The target was a zinc finger CHC2-type domain-containing protein from Desulfobacterales.

Target sequence: MGKLFSSKELYKLRNSIPIHVLIETQLGIPAKISEGVFRFLCPLCNEFQTAVNPRTNLSRCFRCEKNFNTIDMVMICRNTDFVSSVKYLQTILNPRESGHGT

Starting minibinder sequence: MKKKEKRKLSPEEIHLMEEILFDQAGEALKRNPNISLEELLKRADEFFDEYVEENGVELTKEEEREVREALRFVARFVYEVGKMFLNN

Computed backbone of the complex, before any changes:
Amino acid sequence: MGKLFSSKELYKLRNSIPIHVLIETQLGIPAKISEGVFRFLCPLCNEFQTAVNPRTNLSRCFRCEKNFNTIDMVMICRNTDFVSSVKYLQTILNPRESGHGT
Amino acid sequence: MKKKEKRKLSPEEIHLMEEILFDQAGEALKRNPNISLEELLKRADEFFDEYVEENGVELTKEEEREVREALRFVARFVYEVGKMFLNN
């Protein structure tokens, strides 16, 4: 049970950063709105058979048959482990606190 | 002592239920591209009923309606969007 992050913190990171904003502006994934749905280039298969559900803040690639939350997208697109990916999202959510070093 | 304490669903738990159902509905559509919306909504209701029973959750009638609607919205989203890609 030695959890590095609380369930509340992980819930916040999965839901407080709109995944479409993460995809387009932070991860630089090509994206478009088609038929009222935010679609993006799947980082696994490079196809646009994707969608974001803004109510749940989840995305899915219907070709790969996989769902991605914000943490998943960071892990895949940045090729980082879970801990590093969570810390990346913490920096995006609270940039002043992470502070500095660029 | 076999008394079972009833508990309320947290927002974190509701989100987890939505994530699980999002995956299950996607798998159902994969296995049967012709699955009806009514069948996916039925599965969302069954998932909710099973989760509540298995986890000892007690909700007011209004809370139950809100969570069911959230889960049904997930199922509807998968149906509407997934059919765009699978029924070519």
């Amino acid at each position: 049970m030695g959890k590095l992050f609380s369930s509340k913190e992980l819930y916040k990171l999965r839901n407080s950063i709109p995944i479409h904003v993460l995809i387009e502006t932070q991860l630089g994934i090509p994206a478009k709105i088609s038929e009222g749905v935010f679609r993006f280039l799947c980082p696994l298969c490079n196809e646009f058979q994707t969608a974001v559900n803004p109510r749940t803040n989840l995305s899915r690639c219907f070709r790969c048959e996989k769902n991605f939350n914000t943490i998943d997208m960071v892990m895949i697109c940045r090729n980082t482990d879970f801990v590093s990916s969570v810390k990346y999202l913490q920096t995006i959510l609270n940039p002043r606190e992470s502070g500095h070093g660029t | 002592m076999k008394k079972k304490e009833k508990r309320k669903l947290s927002p974190e738990e509701i989100h987890l239920m939505e994530e699980i159902l999002f995956d299950q509905a996607g798998e159902a559509l994969k296995r049967n591209p012709n699955i009806s919306l009514e069948e996916l909504l039925k599965r969302a209701d069954e998932f909710f009923d099973e989760y509540v029973e298995e986890n000892g959750v007690e909700l007011t009638k209004e809370e139950e309606r809100e969570v069911r609607e959230a889960l049904r919205f997930v199922a509807r989203f998968v149906y509407e969007v997934g059919k765009m890609f699978l029924n070519n």

All structures and outcomes described here were computed, and none was measured by experiment.

The first candidate combined E12R, in the binder's first helix, with G82R, in its third. The starting design had no reliable placement on the target, so neither old residue had known partners. Relative to that design, predicted binding deteriorated. The variant could not be placed either, leaving no contacts to explain the result, and the starting design remained the incumbent.

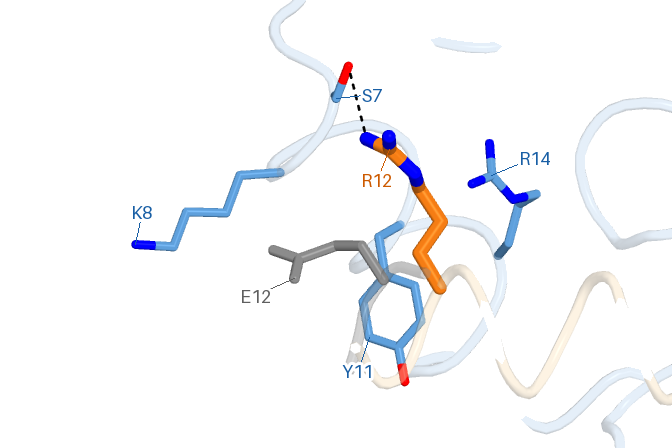
The binder's E12R change near target residues S7, K8, Y11 and R14, with the old side chain in gray, the new one in orange and the target's residues in blue. These views use one predicted model apiece and draw its polar contacts as dashes; the discussion ignores those that don't recur across predictions.

The next candidate made the single change E12T, again with no known contacts for the glutamate. With threonine there, the complex was predicted to be less stable. Its geometry was still uncertain and offered no explanation, and the binder kept E12.

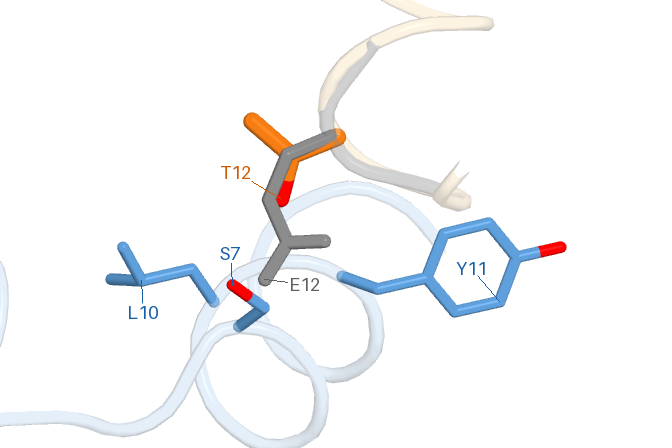
E12T with target S7, L10 and Y11, the old binder overlaid on the new pose.

F77W enlarged an aromatic residue in the third helix, whose partners were likewise unknown. When this change was made, predicted binding went up. The binder now took a well-defined position, with W77 lying against target A51, V52, N53 and F62. The broader indole ring probably covered this largely nonpolar patch more fully than phenylalanine could. This candidate became the incumbent.

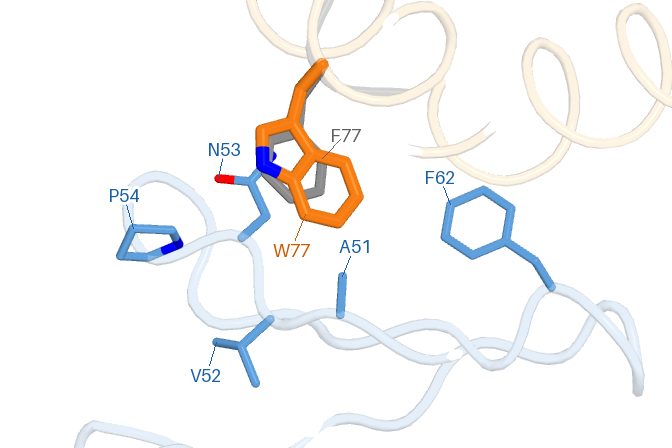
F77W with target A51, V52, N53, P54 and F62.

E19R reversed the charge of a first-helix glutamate that rested against target L58. Predicted binding by this variant trailed far behind that of the incumbent. The binder no longer had a dependable position on the target. A long, positive side chain may have suited the site poorly, though size and charge could not be told apart as causes.

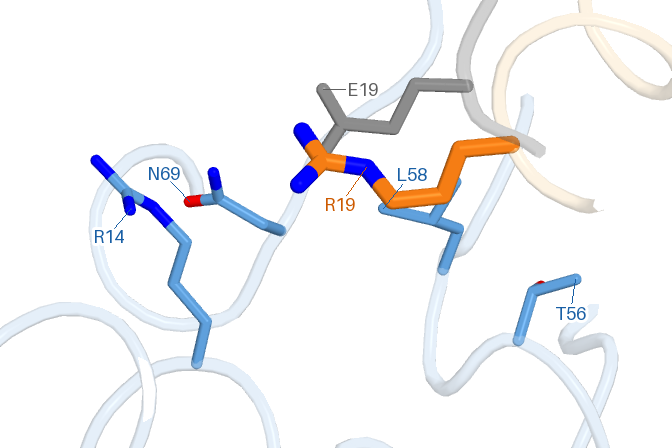
E19R with target R14, T56, L58 and N69.

E19L replaced the same glutamate, beside target L58, with a branched hydrocarbon. The computed verdict was strongly detrimental, and no trustworthy arrangement of the complex emerged. Touching a leucine apparently did not make this a hydrophobic site: glutamate can lean its methylene groups on a neighbor while its carboxylate stays in polar surroundings, which leucine cannot mimic.

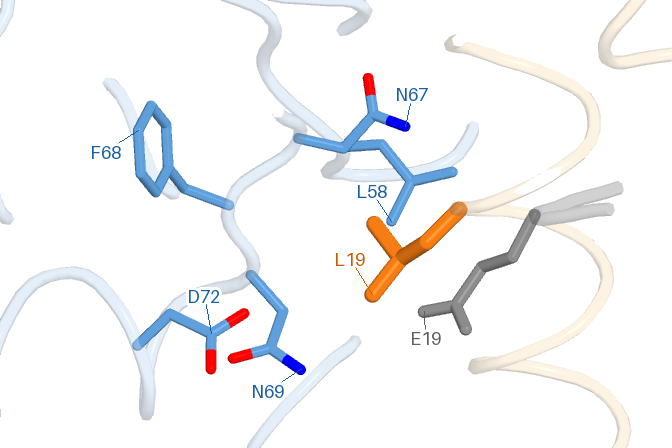
E19L with target L58, N67, F68, N69 and D72.

F22K exchanged a first-helix ring that nestled among target N53, L58, S59, R60 and N67 for a lysine. Relative to the incumbent, modelled binding deteriorated sharply, and the binder's placement became uncertain. Lysine probably paid a price for partly burying its charge, especially next to the positive target R60.

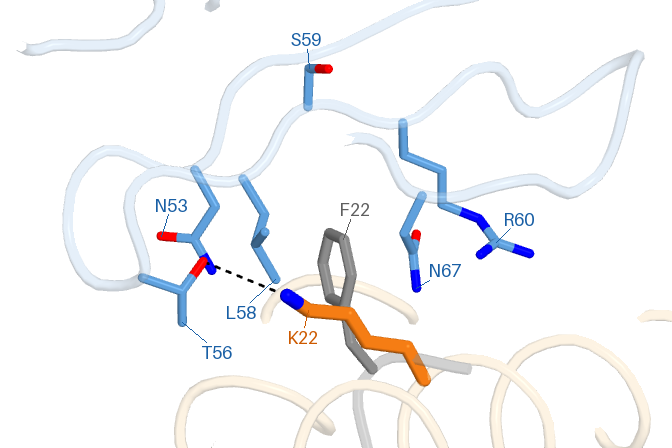
F22K with target N53, T56, L58, S59, R60 and N67.

Another candidate paired F22Y with G82K. The binder's F22 occupied that same site around target L58, while its G82 only grazed target F62. With both changes, the complex was expected to be much less stable, and no contacts could be assigned. The added hydroxyl might have crowded the site, or lysine might have needed room that glycine did not, but the two effects could not be separated.

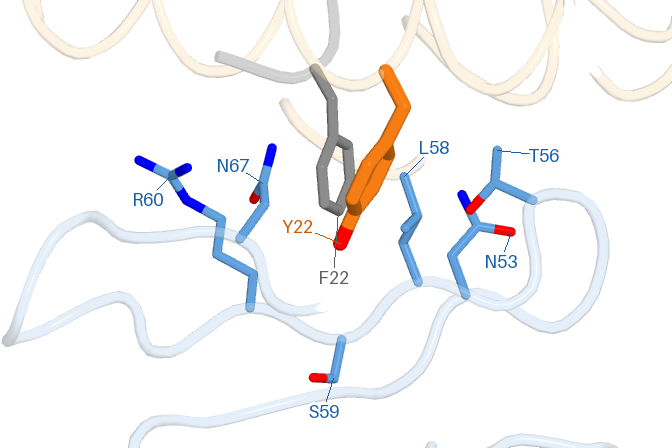
F22Y with target N53, T56, L58, S59, R60 and N67.

W77H put histidine in place of the tryptophan covering target A51, V52, N53 and F62. Once it was made, predicted binding went down steeply, and the binder lost its defined position. Histidine is smaller and more polar than tryptophan. Since phenylalanine had also done less well, this patch seemed to need a large, mostly nonpolar ring.

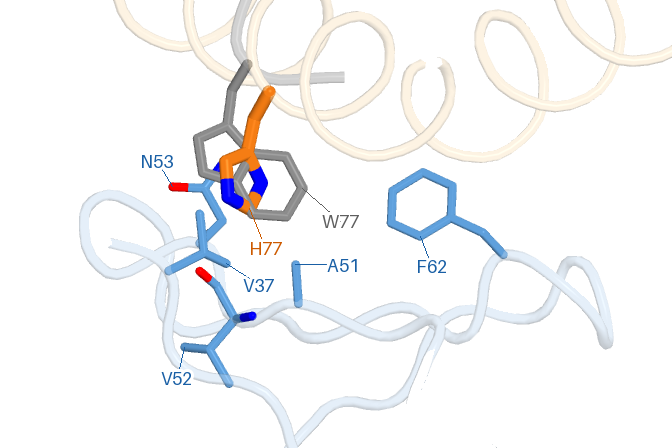
W77H with target V37, A51, V52, N53 and F62.

M84H altered a third-helix methionine that lay against E35 in a target loop. Modelled binding by this variant fell short of the incumbent's. The complex could not be pictured reliably, so the cause remained unclear. A rigid ring may have followed the loop less easily than a flexible chain, and histidine, mostly uncharged at neutral pH, need not attract a nearby glutamate.

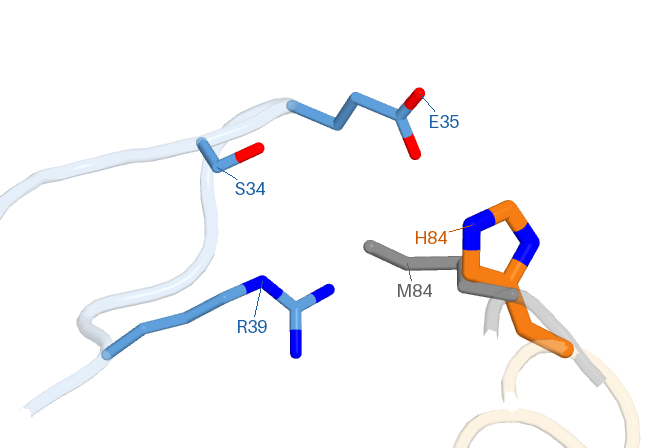
M84H with target S34, E35 and R39.

E19H returned to the binder glutamate touching target L58. The predicted verdict was detrimental, though less so than for arginine or leucine. Again there was no dependable interface to inspect. All three replacements had removed a carboxylate, which suggested a preference for an acidic side chain here. The incumbent still carried only F77W.

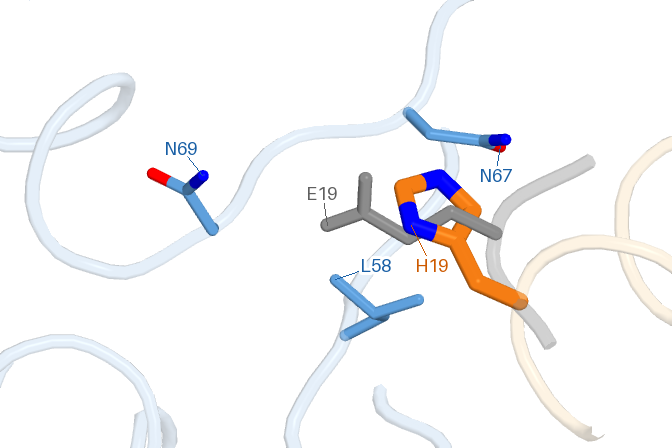
E19H with target L58, N67 and N69.

F22M substituted methionine for the ring that contacted target N53, L58, S59, R60 and N67. Relative to the incumbent, predicted binding improved greatly. M22 kept all those partners except S59. Elsewhere, binder H15 and K30 gained hydrogen bonds to the backbones of target T56 and R63, respectively, and binder W77 reached target R60, while binder E12 lost a hydrogen bond to the backbone of target K8. A slimmer, flexible side chain that was still nonpolar probably let the helix settle more snugly. F22M was carried forward.

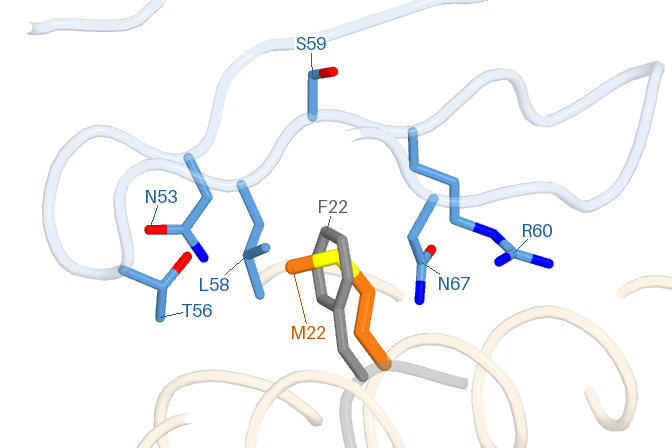
F22M with target N53, T56, L58, S59, R60 and N67.

F85Y added a hydroxyl to a third-helix ring bordered by target R39, Q49, T50 and F62. With this change, the complex was predicted to be about as stable as before. Y85 retained those contacts and formed hydrogen bonds to target R39 and the backbones of target F48 and T50. Such bonds replace ones to water, so the net gain may have been negligible. The incumbent kept F85.

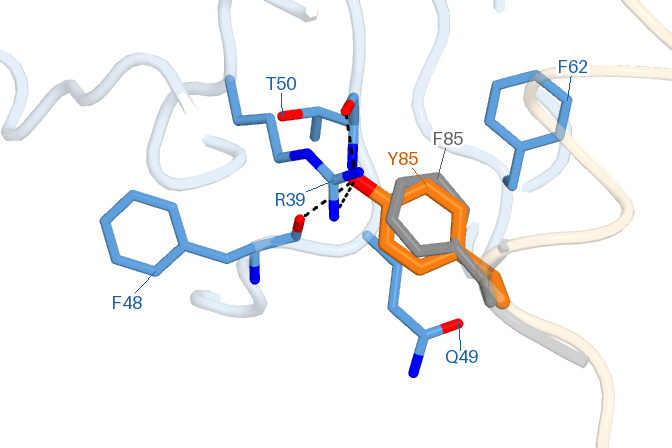
F85Y with target R39, F48, Q49, T50 and F62.

P11V and K30E came together in the first helix. P11 touched target Y11, while K30 made a salt bridge with target E65 and a hydrogen bond to the backbone of target R63. When both changes were made, computed binding went down. V11 still touched target Y11. E30 paired with target R60 and met target F62, but it lost the backbone bond and sat against the like-charged target E65. Binder M22 and W77 also lost contact with target R60. The charge reversal seemed the likelier cause, although it was not tested alone, and neither change was kept.

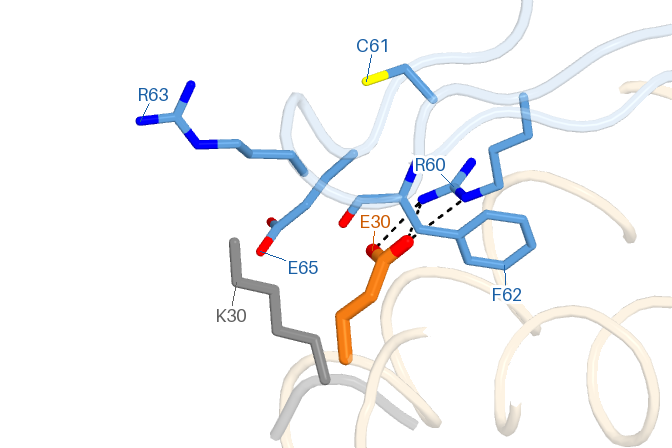
K30E with target R60, C61, F62, R63 and E65.

E19D and E27K altered two first-helix glutamates. In the incumbent, E19 touched target L58, made a backbone hydrogen bond with target N67 and lay near the negative target D72, while E27 lay near target E65. Predicted binding by this variant surpassed that of the incumbent. D19 kept both contacts, added a hydrogen bond to target N67 and no longer approached D72. K27 rested against target E65, and binder V81 gained contact with target V37, while binder W77 parted from target R60. Relief of two repulsions plausibly helped, but neither change could be credited alone. Both were carried forward.

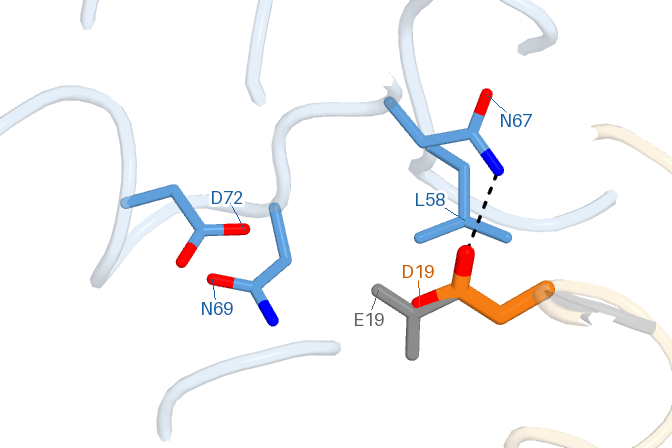
E19D with target L58, N67, N69 and D72.

E18A was tried with A70R. In the first helix, E18 leaned on target T56, and in the third, A70 just brushed target R55. The computed verdict was essentially inconsequential. A18 made only glancing contact with target T56 and L58, R70 found no lasting partner, and binder V81 slipped off target V37. Both positions were probably peripheral, unless their effects cancelled, and the incumbent stood.

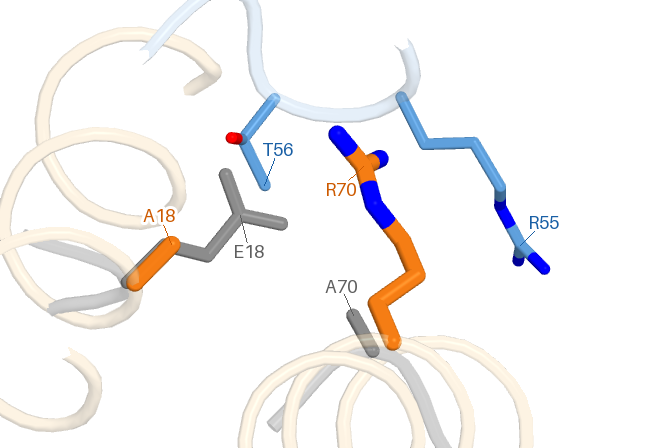
E18A and A70R with target R55 and T56.

F73D put an acid in place of a third-helix ring that lay along target R55. Relative to the incumbent, predicted binding persisted almost unchanged. D73 formed a salt bridge with that arginine, but binder E69 lost its own bridge to it. One ion pair had apparently been traded for another, and the change was not kept.

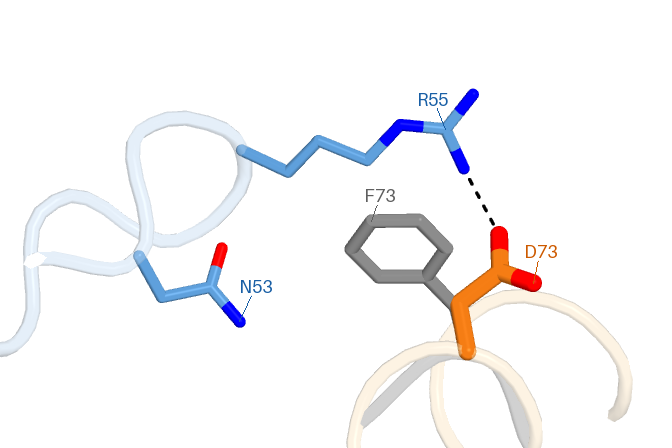
F73D with target N53 and R55.

The best design overall carried E19D, F22M, E27K and F77W. It had a well-defined modelled interface and was predicted to bind far better than the starting design.

Final sequence: MKKKEKRKLSPEEIHLMEDILMDQAGKALKRNPNISLEELLKRADEFFDEYVEENGVELTKEEEREVREALRFVARWVYEVGKMFLNN

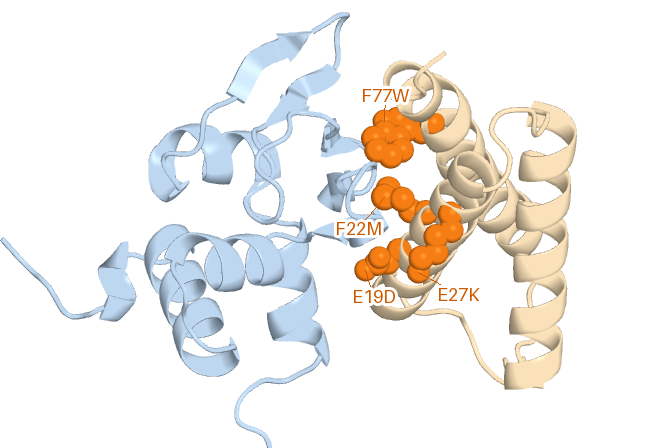
The whole final complex, with the target in pale blue, the binder in pale orange and the side chains that differ from the start as orange spheres.

The predictions favored a binder with two nonpolar anchors on the target's strands. Binder position 77 did best with tryptophan, spread over target A51, V52, N53 and the neighboring loop residue F62. Position 22 did best with flexible methionine, among target N53, L58, R60 and N67. Binder V81 and F85 extended the packing around target F62, and tyrosine served about equally well at 85.

Around these anchors, the favored design placed a short acid at binder position 19, bonded to target N67, and lysines at 27 and 30, facing target E65, although the evidence for these three residues came from paired changes. Binder H15, beside target Y11, R14 and N15, and binder D23, paired with target R60, also formed part of the interface but were never varied. Positions 18, 70 and 73 tolerated the replacements tried.

The predictions argued against smaller rings at binder position 77, lysine at 22, arginine, leucine or histidine at 19, histidine at 84 and threonine at 12. Less certainly, because they were tested only in pairs, they disfavored arginine at 12, tyrosine at 22, an acid at 30 and long basic side chains at 82. An added hydrogen bond or salt bridge was not enough in itself to raise predicted binding, which responded most clearly to how well the anchors fitted.